# Substitutions in a nanobody designed against Parafrankia ferredoxin

The target is ferredoxin from Parafrankia: MPFVITSACIDVKDGACLGGGCPADCIYEGNRKMYINPDECTECGACAVACPVGAAMIDEMVPDEEQDFIKSEELFFSEVLPGRDEPLGEPGGAAEVGKINADSEFVAAYKK

The starting binder is a nanobody, numbered sequentially along its chain: QVQLQESGGGLVQAGESLRLSCAASGGTFNLLLMGWFRQAPGKEREFVASIWIDDGRTYAMDFVKGRFTISRDNSKNTLYLQMNSLKPEDTAVYYCAAVLTYYEDDELKQKSYWGQGTQVTVSS

Backbone model:
């Protein structure tokens, strides 16, 4: 049951979750939000501790009104994002990939 | 208000051990997980290890794996970090942190808390 980054991160992207916060290096930077790769997450919980706005939550704890973010995290890695020829999949480390200049469709359209 | 209080830091020589403690207090709360972070002078804070409170699953960064052991005593709401084979590069302020859950208006909520830190200094 991976962690999911929810609406509180949108247009904030504090980045504390990146600073030694993920032993699997599975937190990727999109345009509006950080994204946790659900297939790479080891459930260590460091991102939830580090996030100053409480955006990182285990999927079991995601409130009903935020449930679409679970699928959004999955789709960010499984769909072909704008500007790319293939899905991100499991890149194996966010540091080498760098910022992804895209968002999932759900996040791109999200109204805060 | 939940408070986390670290103790057990100090000055040691390389190869020695220390045990850090972190006591959680301040009302009624349900701990989901706890962990240790550290910050060396001039560096960013970094994750060290964590533990899930209900089932005791643990995670640790590779740079401490085999040397540090995280544990908890649920009866005392206390987190421990046993630090063995200490190296000068382990010198840092060590911070205890916790993620709690609670209900607000029938919705399950999550919040994190940090301790004040305890200094660990390892001389060669």
């Amino acid at each position: 049951m991976p962690f999911v980054i929810t609406s509180a991160c949108i247009d904030v992207k504090d980045g504390a979750c990146l600073g030694g916060g993920c032993p699997a290096d599975c937190i990727y930077e999109g345009n509006r939000k950080m994204y946790i790769n659900p297939d790479e997450c080891t459930e260590c919980g460091a991102c939830a501790v580090a996030c100053p706005v409480g955006a990182a939550m285990i999927d079991e704890m995601v409130p009903d009104e935020e449930q679409d973010f679970i699928k959004s995290e999955e789709l960010f890695f499984s769909e072909v994002l704008p500007g790319r020829d293939e899905p991100l999949g499991e890149p194996g480390g966010a540091a080498e990939v760098g910022k992804i200049n895209a968002d999932s469709e759900f996040v791109a359209a999200y109204k805060k | 208000q939940v408070q986390l209080q670290e103790s057990g830091g100090g000055l040691v020589q390389a190869g020695e051990s220390l045990r850090l403690s972190c006591a959680a207090s301040g009302g009624t709360f349900n701990l989901l997980l706890m962990g240790w972070f550290r910050q060396a002078p001039g560096k960013e804070r970094e994750f060290v290890a964590s533990i899930w409170i209900d089932d005791g699953r643990t995670y640790a960064m590779d740079f401490v794996k085999g040397r540090f052991t995280i544990s908890r005593d649920n009866s005392k709401n206390t987190l421990y970090l046993q630090m063995n084979s200490l190296k000068p590069e382990d010198t840092a302020v060590y911070y205890c942190a916790a993620v709690l859950t609670y209900y607000e208006d029938d919705e399950l909520k999550q919040k994190s808390y940090w301790g004040q830190g305890t200094q660990v200094t390892v001389s060669s």

All structures and effects described here come from computational prediction, and none has been confirmed by experiment.

## Step 1: S to A at position 112

Changing S to A at position 112, in the binder's CDR3, is expected to make little difference. S112 rests against target V49, a helix residue, and hydrogen bonds to its backbone. Alanine keeps the nonpolar contact but loses the bond, which suggests that the bond is dispensable when the replacement is similarly small. The starting design remains the incumbent, the best design so far and the basis for the next step.

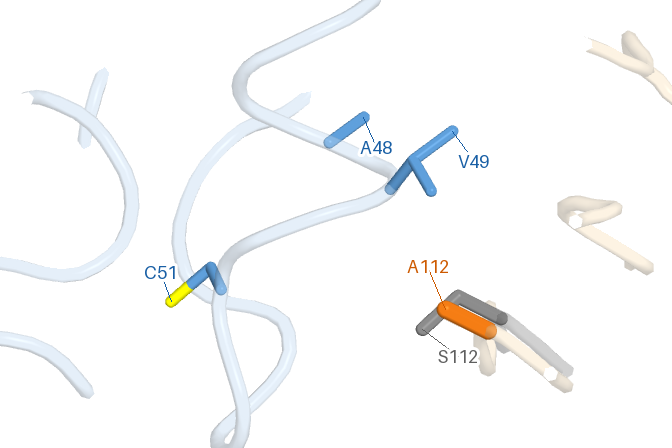
S to A at position 112 near target A48, V49 and C51, with the old side chain in gray, the new one in orange and the target's residues in blue. Only one of the repeated predictions is pictured each time, with dashes for its possible hydrogen bonds; the text counts only contacts that most of the models share.

## Step 2: Y to L at position 59 and S to M at position 112

Together, Y to L at position 59 in CDR2 and S to M at position 112 are expected to hurt badly. Binder Y59 lies along the target loop of T42, E43 and C44 and hydrogen bonds to the backbone of T42. Leucine has neither its flat ring nor its hydroxyl, while methionine needs much more room than serine beside target V49. The variant cannot be placed reliably on the target, so there are no new contacts to inspect, and either substitution could be responsible. Both are dropped.

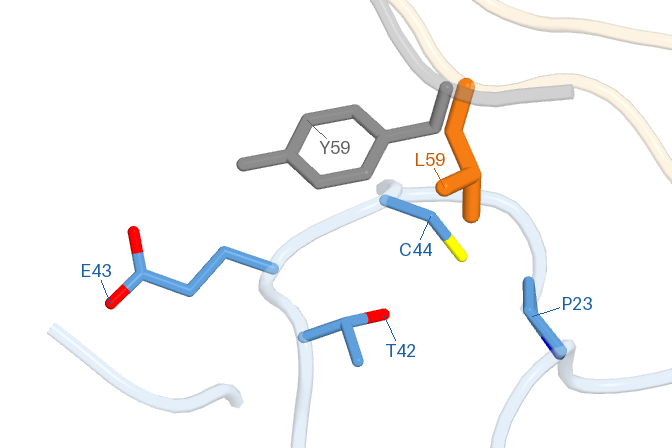
Y to L at position 59, shown with target P23, T42, E43 and C44.

## Step 3: Y to L at position 59 and S to I at position 112

Pairing Y to L at position 59 with S to I at position 112 is also expected to hurt severely. Isoleucine branches close to the backbone and may crowd target V49, but the prediction again yields no trustworthy binding geometry. Because this pair and the last share L59 and both enlarge residue 112, they cannot separate the two explanations. The incumbent stays.

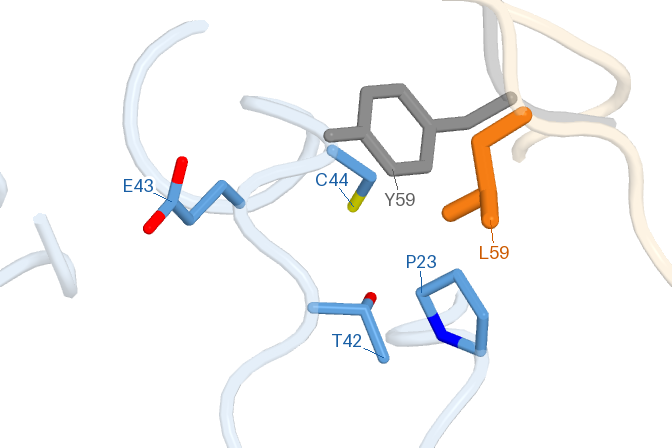
Y to L at position 59 beside target P23 and the T42, E43 and C44 loop.

## Step 4: L to V at position 108 and Q to P at position 110

Two CDR3 substitutions, L to V at position 108 and Q to P at position 110, are expected to hurt. In the incumbent, L108 touches target M61, while Q110 lies against target M57 and hydrogen bonds to the backbone of target A56. Valine has a shorter reach, and proline cannot donate a hydrogen bond and restricts the loop's shape. Either could matter, but the modelled complex is too uncertain to tell. Neither is kept.

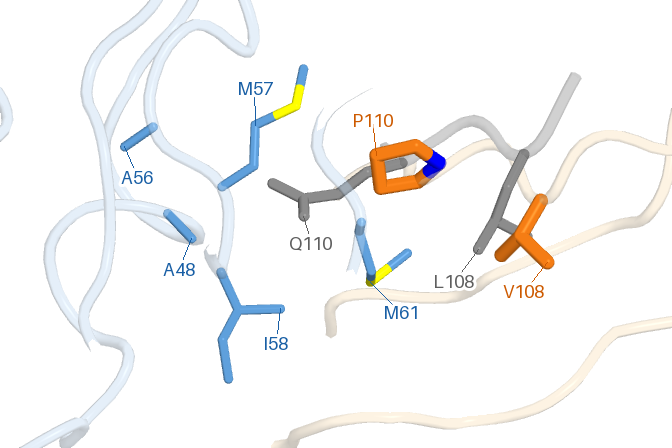
Q to P at position 110 and L to V at position 108, with target A48, A56, M57, I58 and M61.

## Step 5: S to D at position 50 and L to Y at position 108

The combination of S to D at position 50 in CDR2 and L to Y at position 108 is expected to help. S50 hydrogen bonds to the backbone of target C44, whereas D50 only grazes C44, G45 and A46. Y108 keeps leucine's contact with target M61, and aromatic rings often pair well with methionine.

Elsewhere, binder S112 gains a hydrogen bond to the backbone of target A48 but stops packing against V49. Binder F47 loses touch with target C44, as does binder T101 with target M61. This mixed exchange does not clearly explain the gain, and neither substitution can be credited alone. Both enter the new incumbent.

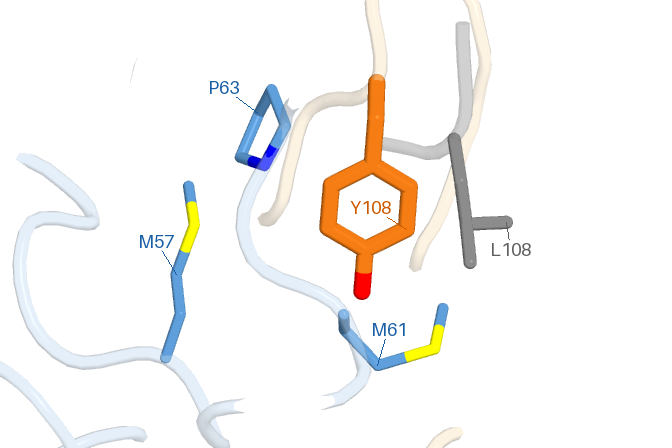
L to Y at position 108, shown with target M57, M61 and P63.

## Step 6: W to Y at position 52

With W to Y at position 52 in CDR2, predicted binding is essentially unchanged. Tryptophan touches target F3 and I58 and hydrogen bonds to the backbone of target E43. Tyrosine retains F3 and the bond, trading the I58 contact for packing against E43. Both residues offer an aromatic ring with a hydrogen bond donor, which probably explains why they are interchangeable here. The incumbent keeps W52.

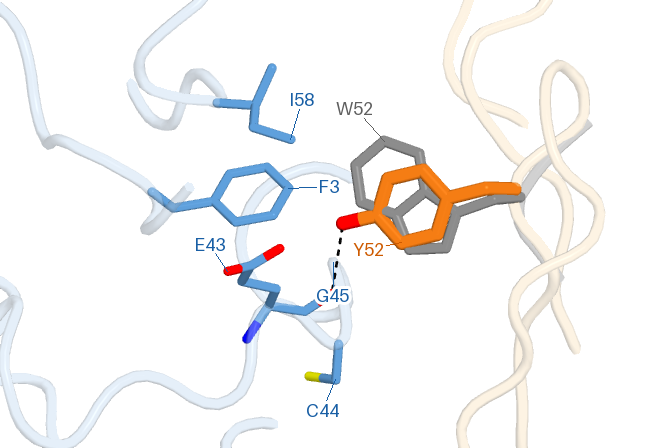
W to Y at position 52 among target F3, E43, C44, G45 and I58.

## Step 7: D to F at position 50 and A to D at position 97

A heavy loss is expected from D to F at position 50 combined with A to D at position 97, at the start of CDR3. Both original residues sit at the edge of contact, D50 near target C44 to A46 and A97 near target V49. Phenylalanine may be too large for its space, and aspartate may put a charge against a nonpolar surface. With no dependable model of the complex, these remain guesses, and the pair is discarded.

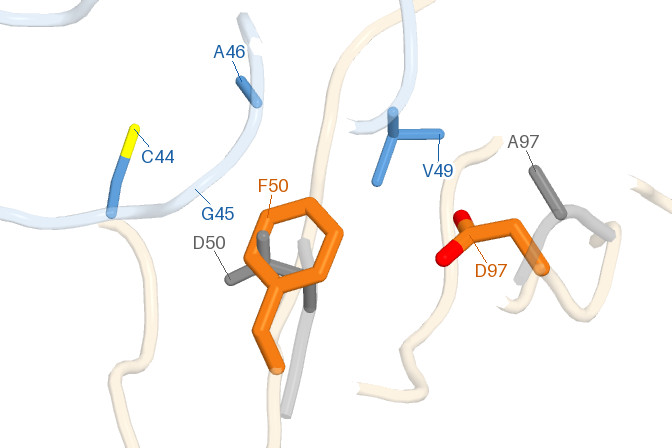
D to F at position 50 and A to D at position 97, near target C44, G45, A46 and V49.

## Step 8: L to G at position 33

Replacing L with G at position 33, in CDR1, is expected to hurt. L33 covers target G45, whose lack of a side chain lets a nonpolar group approach the backbone closely. G33 makes no consistent contact. Binder W52 now touches G45 and A48, as if filling the vacancy, but gives up its bond to E43 and its contact with I58. Binder D54 also comes near the like-charged target E60. The leucine seems to support its neighbors as well as covering the target, and it stays.

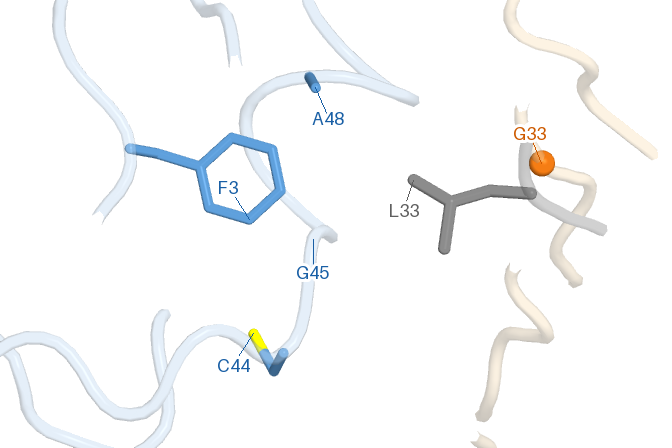
L to G at position 33, shown with target F3, C44, G45 and A48.

## Step 9: L to F at position 33

The substitution L to F at position 33 is likewise expected to hurt. Phenylalanine reaches beyond target G45 to F3, A48 and V49, while binder S112 regains packing on V49 and loses its bond to A48. Touching more of the target is therefore no guarantee of improvement. Taken with glycine, the result suggests that this site suits a medium-sized side chain, and L33 is retained.

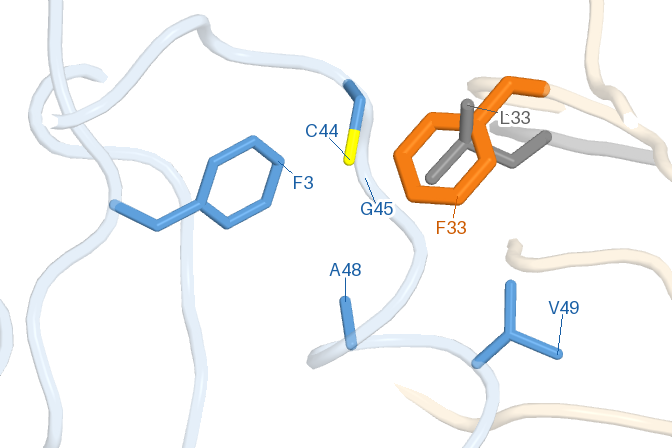
L to F at position 33 against target F3, C44, G45, A48 and V49.

## Step 10: S to I at position 112

On its own, S to I at position 112 is expected to hurt greatly. The incumbent's serine hydrogen bonds to the backbone of target A48 and V49, and with isoleucine no convincing binding arrangement emerges. Since alanine is tolerated in step 1, bulk is a likelier cause than the missing hydroxyl. Crowding here could also account for steps 2 and 3, leaving the effect of L59 unresolved. Serine stays.

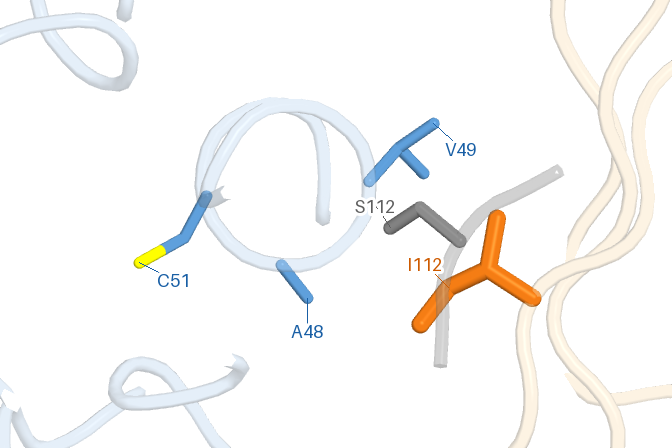
S to I at position 112 beside target A48, V49 and C51.

## Step 11: W to Y at position 52 and E to T at position 107

Making W to Y at position 52 together with E to T at position 107 in CDR3 is expected to help. Y52 keeps the contact with target F3 and the bond to the E43 backbone, while losing I58. E107 sits close to target E65, where the two negative charges should repel. The neutral T107 instead hydrogen bonds to E65 and touches target P63.

Because Y52 alone makes no difference to this same incumbent in step 6, the gain most likely comes from position 107, plausibly through relief of that repulsion. Both substitutions are carried forward.

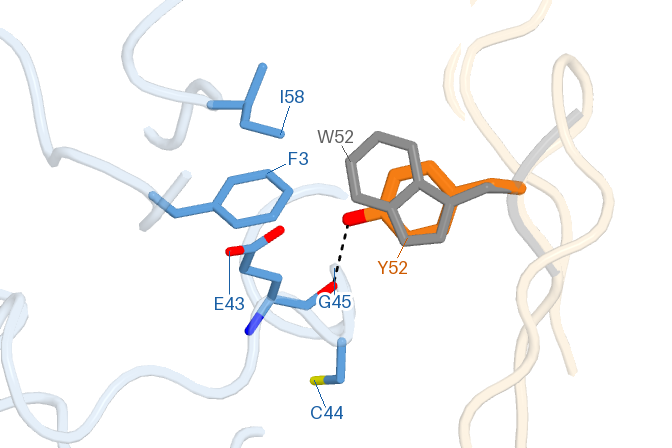
W to Y at position 52, with target F3, E43, C44, G45 and I58 drawn around it.

## Step 12: V to L at position 99

The substitution V to L at position 99, in CDR3, is expected to help. Both residues pack against A48 and V49 on the target helix, and the longer leucine may fill this nonpolar space more snugly. Small adjustments spread across the interface: binder Y59 gains packing on target T42, and binder M61 on target G20 and C22. Meanwhile binder L33, T107 and Y108 ease away from target V49, P63 and M57, respectively. The benefit may thus reflect how the whole binder settles. L99 joins the incumbent.

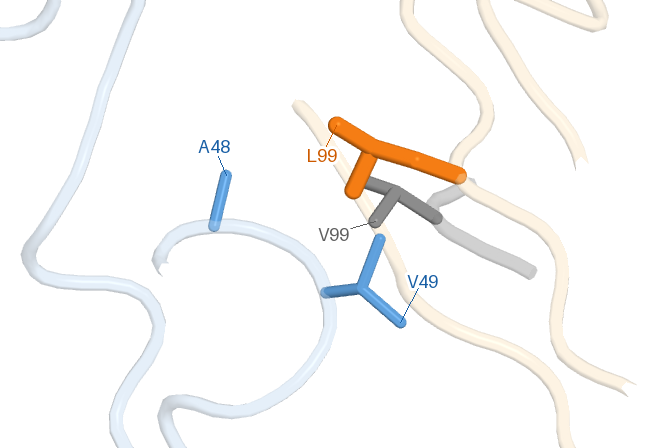
V to L at position 99 against target A48 and V49.

## Step 13: Y to D at position 52 and Y to K at position 108

Changing Y to D at position 52 and Y to K at position 108 is expected to hurt. The short D52 loses tyrosine's bond to the backbone of target E43, makes no lasting contact, and adds negative charge near an acidic residue. K108 still lies against target M61, presumably through its nonpolar stem. Binder L99 also loses contact with target V49. Position 52 shows the more visible damage, but the two effects are not separated, and both tyrosines stay.

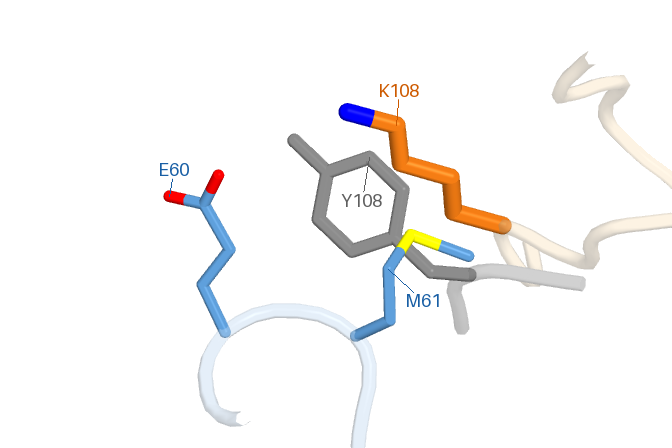
Y to K at position 108, shown with target E60 and M61.

## Step 14: L to P at position 33 and T to V at position 107

The pair L to P at position 33 and T to V at position 107 is expected to hurt substantially. P33 leaves target G45 and merely brushes V49. T107 by now only skims target P63, and V107 has no stable contact. The binder shifts on the target, separating binder L99 from V49 and binder M61 from G20. Proline disturbing the binder's backbone would fit the sensitivity already seen at position 33, though valine may contribute. The incumbent is unchanged.

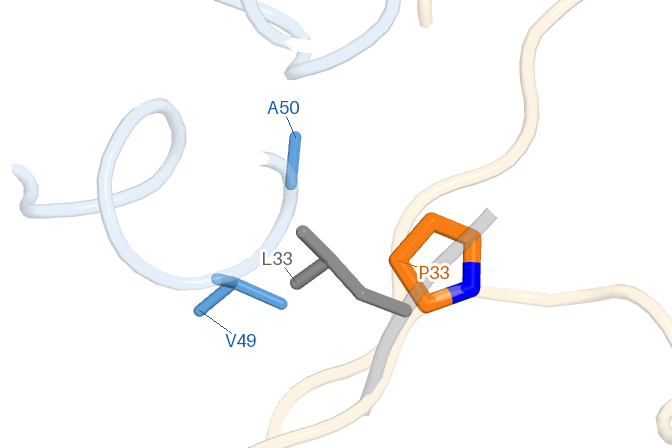
L to P at position 33 near target V49 and A50, with the old binder overlaid on the new pose.

## Step 15: Y to Q at position 59

The substitution Y to Q at position 59 is expected to hurt. Glutamine preserves the hydrogen bond to the backbone of target T42 and the contact with C44, but no longer packs against T42 or E43. The bond alone appears insufficient, with tyrosine's broad ring doing useful work along this loop. Y59 is kept.

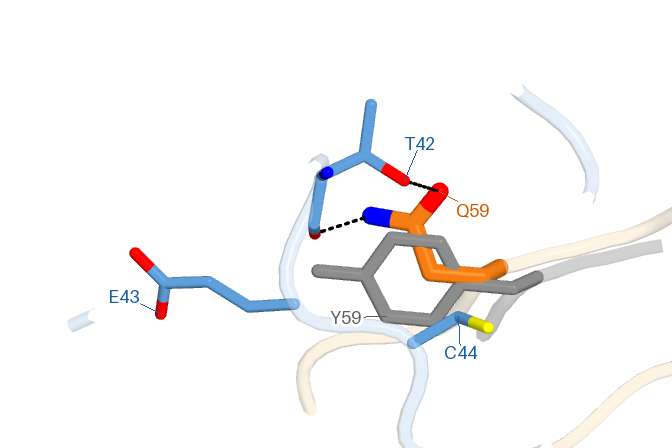
Y to Q at position 59 along target T42, E43 and C44.

## Step 16: Y to F at position 52

Going from Y to F at position 52 is expected to hurt. Removing the hydroxyl eliminates the bond to the backbone of target E43, although the ring packs against target F3 and C44. Binder R57 also loses its salt bridge with E43. Tryptophan and tyrosine both make the backbone bond and phenylalanine and aspartate do not, suggesting that this position needs a donor that reaches E43. Y52 remains.

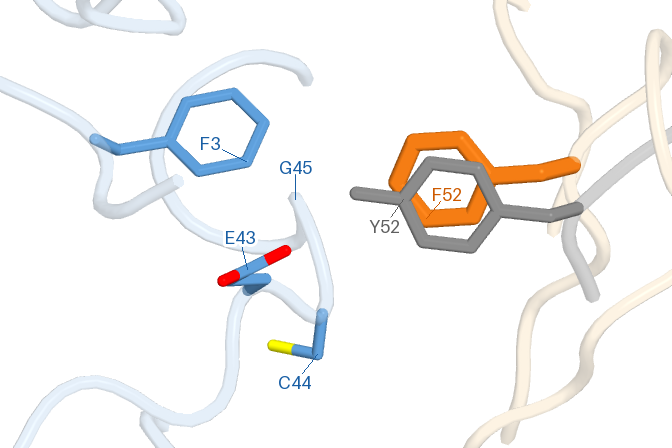
Y to F at position 52 among target F3, E43, C44 and G45.

## The final design

The best design overall is the incumbent from step 12: QVQLQESGGGLVQAGESLRLSCAASGGTFNLLLMGWFRQAPGKEREFVADIYIDDGRTYAMDFVKGRFTISRDNSKNTLYLQMNSLKPEDTAVYYCAALLTYYEDDTYKQKSYWGQGTQVTVSS

It carries S to D at position 50, W to Y at position 52, V to L at position 99, E to T at position 107 and L to Y at position 108. Its predicted binding is far better than that of the starting design, and its interface is modelled with confidence.

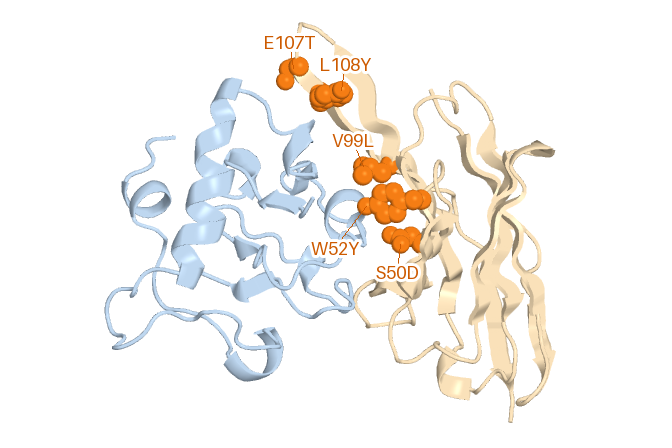
The whole final complex, with the target in pale blue, the binder in pale orange and the side chains that differ from the start as orange spheres.

## What this target wants from a binder

Along the target's T42 to G45 loop, the predictions favor aromatic residues that also donate hydrogen bonds: Y or W at binder position 52, and Y at 59. Binder R57 pairs with target E43, and a medium-sized leucine at 33 covers G45.

Around target A48 and V49, they favor closely fitted nonpolar packing, with L at binder position 99 and a small residue, S or A, at 112. Binder framework residues F37 and W114 also meet V49, while F47 and M61 cover the target's G20 to P23 loop, though none of these four is varied here.

In CDR3, Q110 bonds to the backbone of target A56, Y108 rests on target M61, and a neutral threonine is favored at 107. Y108 and D50 are supported only as a pair.

The predictions argue against bulk at 112, a much smaller or larger residue at 33, losing the donor at 52 or the ring at 59, and, by inference, a negative charge facing target E65.